Scientist: What is the target?

Colleague: It is an ApeI dehydratase-like domain-containing protein from Bacteroidales, possibly just one domain of it. The site spans helices, strands and loops, with hydrophobic side chains flanked by charged ones.

Scientist: The target sequence is: MIKYLDKMLLENKYYQIKEMKMNQQEGIFRLRLLPDCDIYRGHFPDNPVCPGVCHIETIKECAMRLTGKKLSIVSIKQCRFLAMAAPSICPEVNVTVGVCPVEEGFRVTARISEEAKVYVEFKGLMRV

The starting design, a 77-residue minibinder, is: SNHDEAVLRLDGRTFTVEAFRLSDTTSRVDISSSTDKERFRVGIGEVVPLEFEGFTFLVWTYRIEGDLFLEVAMRPA

Backbone model:
Amino acid sequence: MIKYLDKMLLENKYYQIKEMKMNQQEGIFRLRLLPDCDIYRGHFPDNPVCPGVCHIETIKECAMRLTGKKLSIVSIKQCRFLAMAAPSICPEVNVTVGVCPVEEGFRVTARISEEAKVYVEFKGLMRV
Amino acid sequence: SNHDEAVLRLDGRTFTVEAFRLSDTTSRVDISSSTDKERFRVGIGEVVPLEFEGFTFLVWTYRIEGDLFLEVAMRPA
Repeated sequence: MIKYLDKMLLENKYYQIKEMKMNQQEGIFRLRLLPDCDIYRGHFPDNPVCPGVCHIETIKECAMRLTGKKLSIVSIKQCRFLAMAAPSICPEVNVTVGVCPVEEGFRVTARISEEAKVYVEFKGLMRV
Repeated sequence: SNHDEAVLRLDGRTFTVEAFRLSDTTSRVDISSSTDKERFRVGIGEVVPLEFEGFTFLVWTYRIEGDLFLEVAMRPA
């Protein structure tokens, strides 16, 4: 677990977890988006915008914290990027993750949001 | 569709990232500049950091209803 968490791609580089509440099947993660992340140099110069790839990796990393397992996304039923996210627009966001155990992993539902605004909706399968 | 692509620019450099479906679980990702090109095999559904010409490309290929899609971001290595 500790060694695995040291290999997160985004945590403490792109986002910082401010608060988390978890039970066996659900987690709510309050994240601060780090405006100095070097990803924004390429996405986009002088106009930081959260990349879709980072939304998905953030969701997977939160699911790995919730389950305590290394996960890979196997299939996606739904992935919607509903609004533009950026550190200047939403300096903090909530990531909500729900997991349901299945034969070789978890069915995962997730959402990135702030107040009433939803930035990302995700449904898919992740396996160990 | 079994193909998708993106063009990225940073520090006066331009890169093309192209994705092609190879199987139900594998895609080929080509990253090219004006002078060179490199091909990678990546798992569909995984975010993979790929290194090319001093940059890291975070690459995600995925499928929805059979169509292949590509999401990518770049940063200095």

What are the comparisons based on?

Colleague: Every structure is predicted, and every binding outcome is computed from those structures rather than measured. Each mutant is compared with the reference, the best design so far.

Scientist: What does R9P do, in the binder's first strand?

Colleague: Predicted affinity is about the same, so the starting design remains the reference. Binder Arg9 only grazes target Gly42, and proline makes no lasting contact. The neighboring binder Leu10 also loses its contact with Gly42, at no apparent cost.

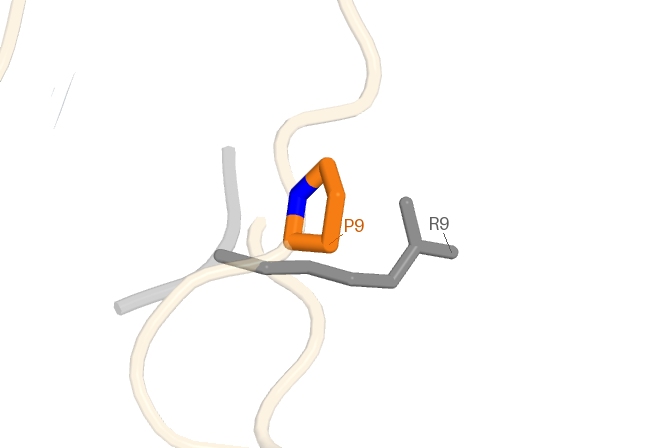
R9P, with the old side chain gray and the new one orange; target residues, blue in these close-ups, are too distant to appear here. The close-ups each come from a single predicted structure, whose polar contacts are dashed; only those that persist from model to model count as bonds in the text.

Scientist: And L10M, next door?

Colleague: Predicted affinity is much higher, and this becomes the reference. Leucine rests against target Gly42, while methionine reaches Arg41 as well. Elsewhere, binder Arg75 gains a hydrogen bond to the backbone of target Leu9, despite approaching the like-charged Lys13, and binder Pro76 meets target Asp38. The longer, unbranched side chain may let this edge settle better.

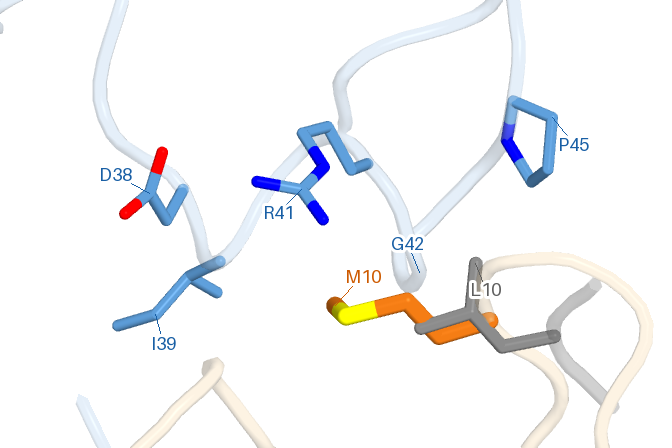
L10M with target Asp38, Ile39, Arg41, Gly42 and Pro45.

Scientist: What about E71W, in strand seven?

Colleague: It is predicted to weaken binding greatly. Binder Glu71 lies against target Gly52 and Val53. Tryptophan keeps Gly52 but trades Val53 for Phe81, and binder Trp60 loses target Cys79. The rigid double ring may be too bulky here.

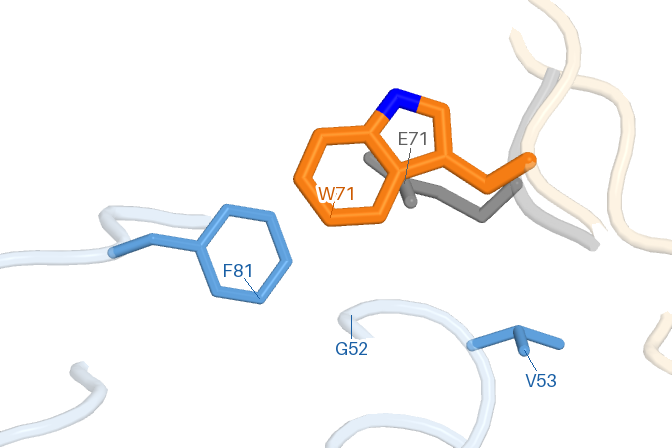
E71W beside target Gly52, Val53 and Phe81.

Scientist: How does M74R fare, along the same strand?

Colleague: Predicted affinity is far lower. Binder Met74 just brushes target Asp38 and Ile39, and with arginine the complex cannot be modelled reliably. Methionine might support the binder's own fold, but its slight target contacts don't explain the result.

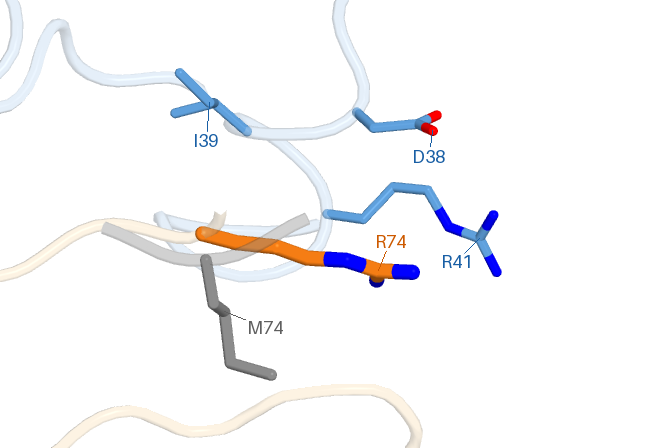
M74R near target Asp38, Ile39 and Arg41.

Scientist: And F69K, also in that strand?

Colleague: This substitution is predicted to strengthen binding, making L10M/F69K the reference. Neither phenylalanine nor lysine touches the target consistently, so the contacts offer no explanation. Lysine generally suits an exposed surface better, but that is only a possibility here.

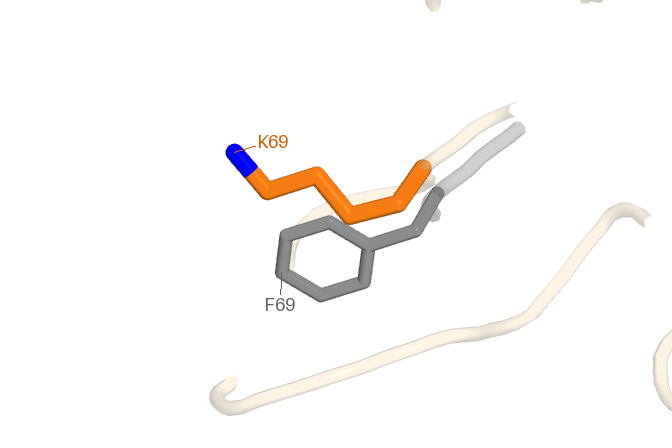
F69K, with no target residue near enough to draw.

Scientist: What happens with E71N?

Colleague: Predicted affinity hardly moves, and the reference stays. Asparagine keeps glutamate's contacts with target Gly52 and Val53 and adds a hydrogen bond to the Val53 backbone, so the negative charge seems dispensable. Binder Trp60 again loses target Cys79, which suggests that this loss alone doesn't account for E71W.

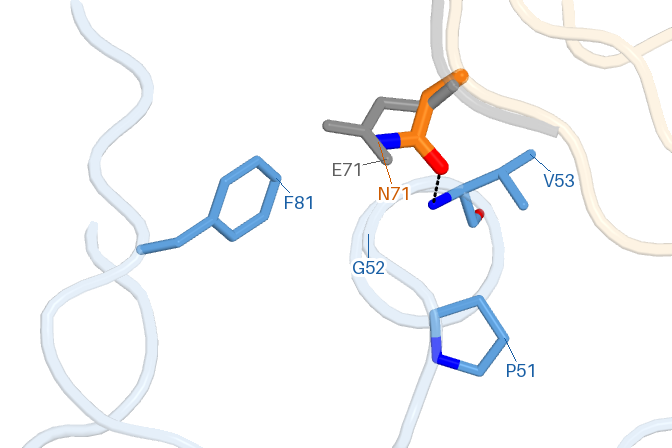
E71N with target Pro51, Gly52, Val53 and Phe81.

Scientist: What does R9P do on the current reference?

Colleague: This time it is predicted to weaken binding sharply. Binder Arg9 skims target Arg41 and Gly42, and proline skims only Gly42, too small a change to explain much. Proline restricts the backbone and removes its hydrogen-bond donor, which may matter more now that Met10 is next to it. A substitution tolerated in one background can be costly in another.

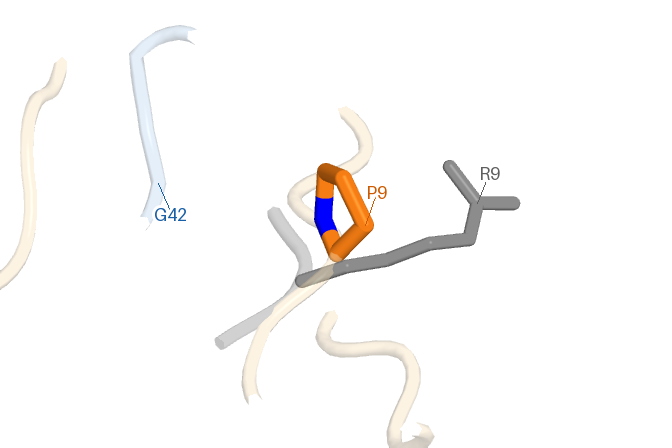
R9P near target Gly42.

Scientist: How about E71R?

Colleague: There is no real change in predicted affinity, so it isn't kept. Arginine retains target Val53 and exchanges Gly52 for Phe81. Even reversing the charge is tolerated, perhaps because a flexible chain can lay its carbons against the target and turn its tip toward solvent.

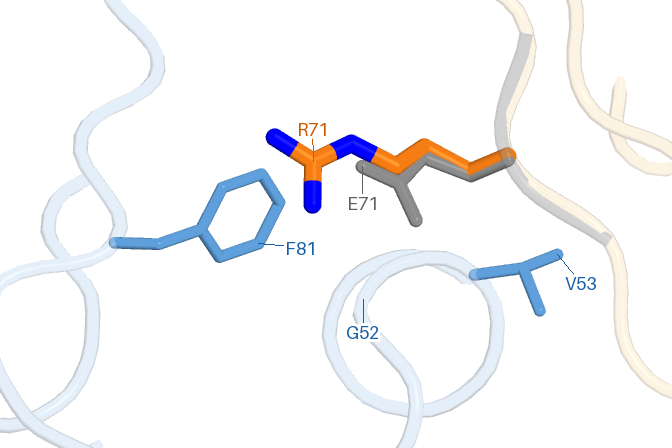
E71R alongside target Gly52, Val53 and Phe81.

Scientist: And R75Y, near the binder's C-terminus?

Colleague: Predicted affinity is lower. Binder Arg75 touches target Ile39 and hydrogen-bonds to the Leu9 backbone. Tyrosine lies against Asp38 and Ile39 and avoids the like charge of Lys13, but it gives up that hydrogen bond. The bond is probably worth more than the relief from repulsion.

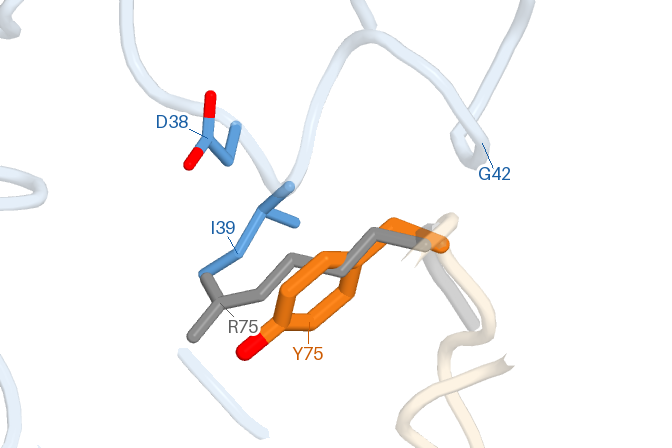
R75Y with target Asp38, Ile39 and Gly42, the old binder superimposed on the new pose.

Scientist: What does M10L do, restoring the original residue?

Colleague: It is predicted to weaken binding substantially, so methionine stays. Both side chains touch target Arg41 and Gly42 here, and the differences lie elsewhere. Binder Leu58 gains target Ile39 and Val53, but binder Pro49 loses its contact with target Leu9, and binder Arg75 loses its hydrogen bond to that residue. Position 10 may therefore influence how the whole binder sits.

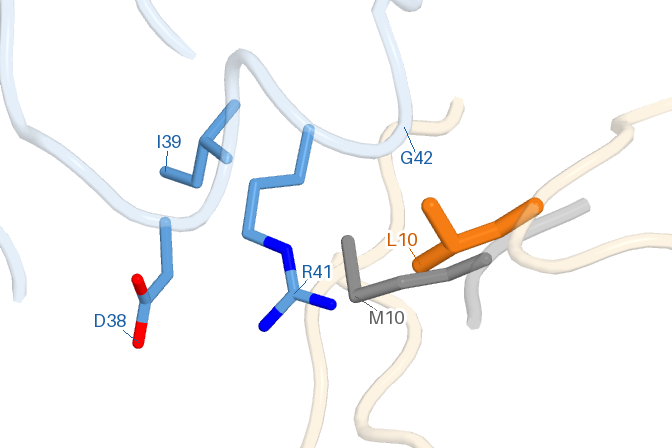
M10L against target Asp38, Ile39, Arg41 and Gly42.

Scientist: What about G45D, in a binder loop?

Colleague: Predicted affinity is higher, and L10M/G45D/F69K becomes the reference. Glycine makes only glancing contact with target Ile73. Aspartate sits against Ser75 and Ile76 and hydrogen-bonds to the Ile76 backbone. A short acceptor side chain suits a strand's exposed backbone, and this apparently outweighs the contacts lost between binder Trp60 and target Cys79 and between binder Arg75 and target Ile39.

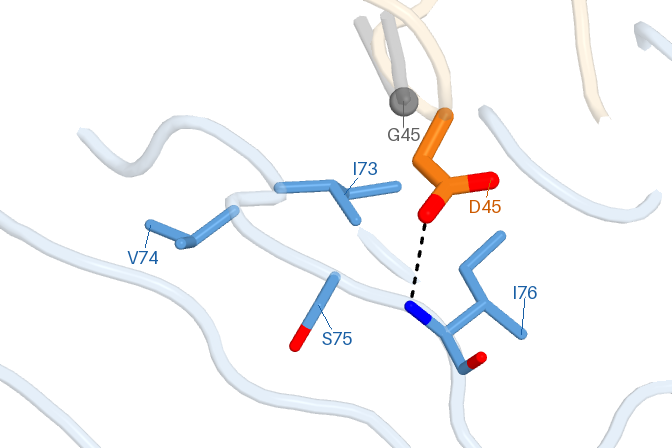
G45D beside target Ile73, Val74, Ser75 and Ile76.

Scientist: And W60F, in strand six?

Colleague: Much lower affinity is predicted. Binder Trp60 nestles among target Val53, Ile56, Ile76 and Phe81. Phenylalanine keeps the aliphatic partners but touches Ile73 in place of Phe81. The smaller ring probably underfills this hydrophobic patch. Contacts gained elsewhere, with target Ile39, Gly42 and Gly52, don't compensate.

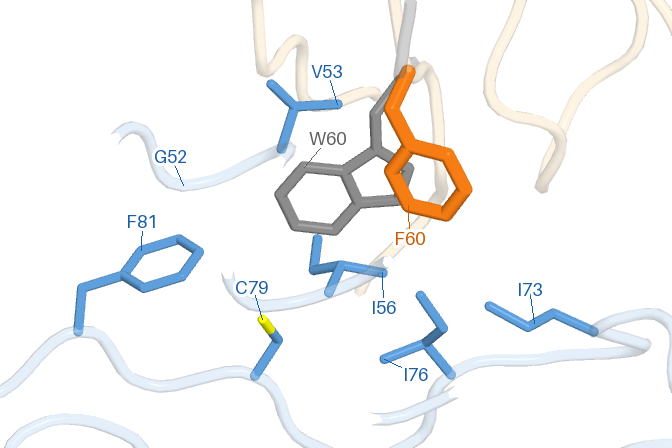
W60F among target Val53, Ile56, Ile73, Ile76, Cys79 and Phe81.

Scientist: How does E71K compare?

Colleague: Predicted affinity is essentially unchanged, and the reference holds. Glutamate now touches target Val53, whereas lysine touches Gly52 and Phe81, and binder Arg75 regains target Ile39. Lysine has the same partners as tryptophan without the penalty, which points to bulk or rigidity as tryptophan's problem.

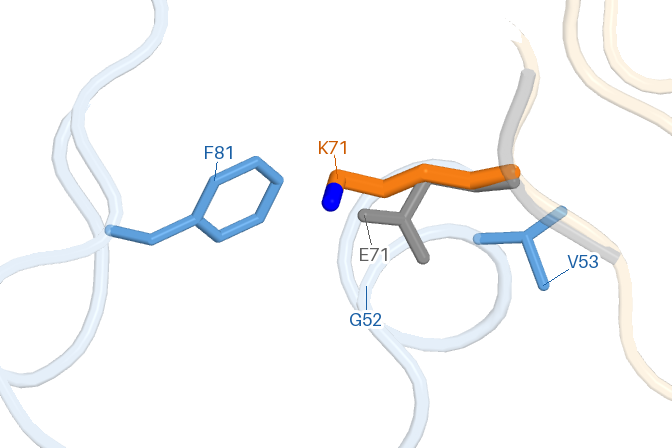
E71K next to target Gly52, Val53 and Phe81.

Scientist: What is the effect of L58E, in strand six?

Colleague: It is predicted to weaken binding severely. Binder Leu58 lightly touches target Leu9, Leu10, Ile39 and Val53, while the glutamate mutant yields no trustworthy arrangement of the complex. Those neighbors are all hydrophobic, so a carboxylate would likely shed water without finding a polar partner.

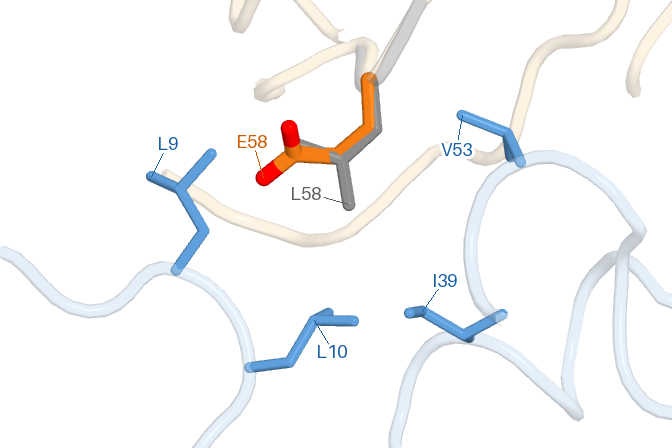
L58E with target Leu9, Leu10, Ile39 and Val53, the mutant overlaid on the earlier design's pose.

Scientist: And L58M?

Colleague: Predicted affinity stays level, so leucine is retained. Methionine makes firmer contact with target Leu10 and Ile39, and binder Glu46 gains a salt bridge to target Lys60 and a hydrogen bond to the Ile73 backbone. These bring no clear net benefit. What seems to matter at position 58 is staying nonpolar.

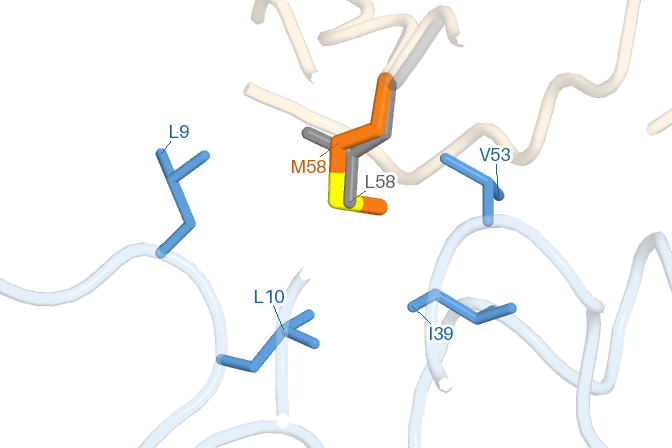
L58M facing target Leu9, Leu10, Ile39 and Val53.

Scientist: What does M10Y do?

Colleague: It leaves predicted affinity about where it is and isn't carried forward. Methionine rests on target Arg41. Tyrosine spreads over Asp38, Arg41 and Gly42, hydrogen-bonding to Arg41 and the Asp38 backbone, while binder Arg75 regains target Ile39. Methionine and tyrosine both reach farther than leucine, which may be what this position needs.

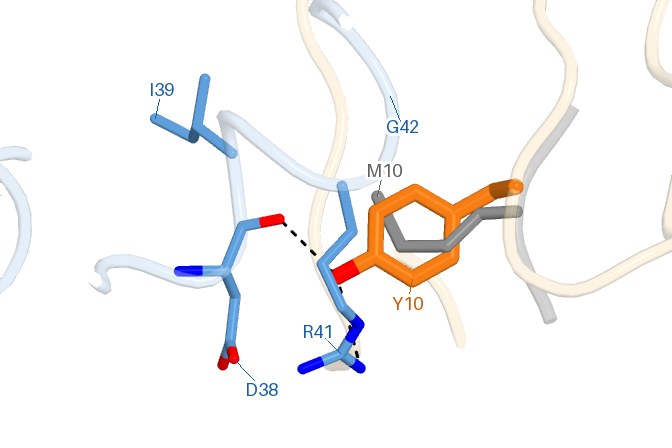
M10Y with target Asp38, Ile39, Arg41 and Gly42.

Scientist: And V47N, in a binder loop?

Colleague: Predicted affinity is far lower. Binder Val47 fits against target Val53, Ile56 and Glu57. Asparagine keeps Ile56 and forms hydrogen bonds with Glu57, Lys60 and the Val53 backbone. Yet binder Trp60 and Glu71 both lose target Val53, and binder Pro49 loses target Leu9, although binder Leu58 picks up target Leu9, Val53 and Glu57. The polar group seems to rearrange the hydrophobic center at a cost its hydrogen bonds can't repay.

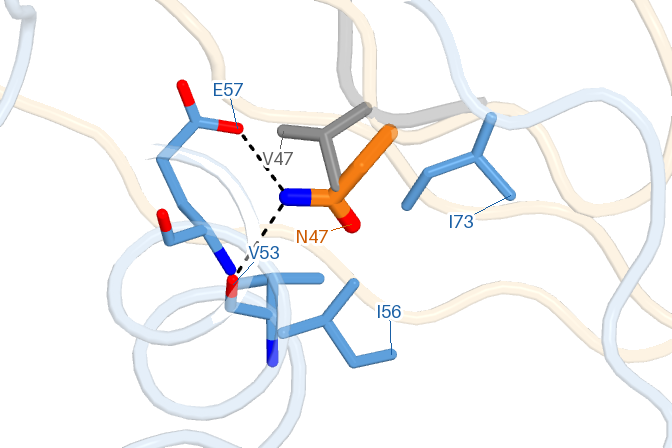
V47N against target Val53, Ile56, Glu57 and Ile73.

Scientist: Which design comes out best overall?

Colleague: L10M/G45D/F69K does, with much higher predicted affinity than the start and a confidently modelled interface, which includes a salt bridge between binder Asp11 and target Arg41. Its sequence is: SNHDEAVLRMDGRTFTVEAFRLSDTTSRVDISSSTDKERFRVGIDEVVPLEFEGFTFLVWTYRIEGDLKLEVAMRPA

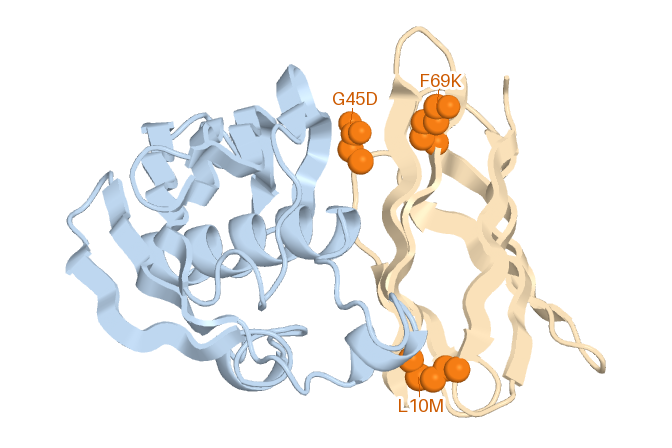
The final complex, with the target pale blue, the binder pale orange and the side chains changed by L10M/G45D/F69K as orange spheres.

Scientist: So what does this target want from a binder?

Colleague: The predictions favor a hydrophobic center. That means tryptophan at binder position 60 against target Val53, Ile56, Ile76 and Phe81, valine at 47, and leucine or methionine at 58. Around it, they favor methionine or tyrosine at 10 beside target Arg41, aspartate at 45 bonding to the target's Ile76 backbone, and arginine at 75 bonding to its Leu9 backbone. Lysine is preferred to phenylalanine at 69, for unclear reasons, and 71 accepts polar side chains of either charge or none.

They argue against a smaller ring at 60, asparagine at 47, glutamate at 58, leucine at 10, tryptophan at 71, arginine at 74, tyrosine at 75, and proline at 9 in designs carrying L10M/F69K. Extra hydrogen bonds don't always help, and they appear a poor trade when they disturb the hydrophobic packing.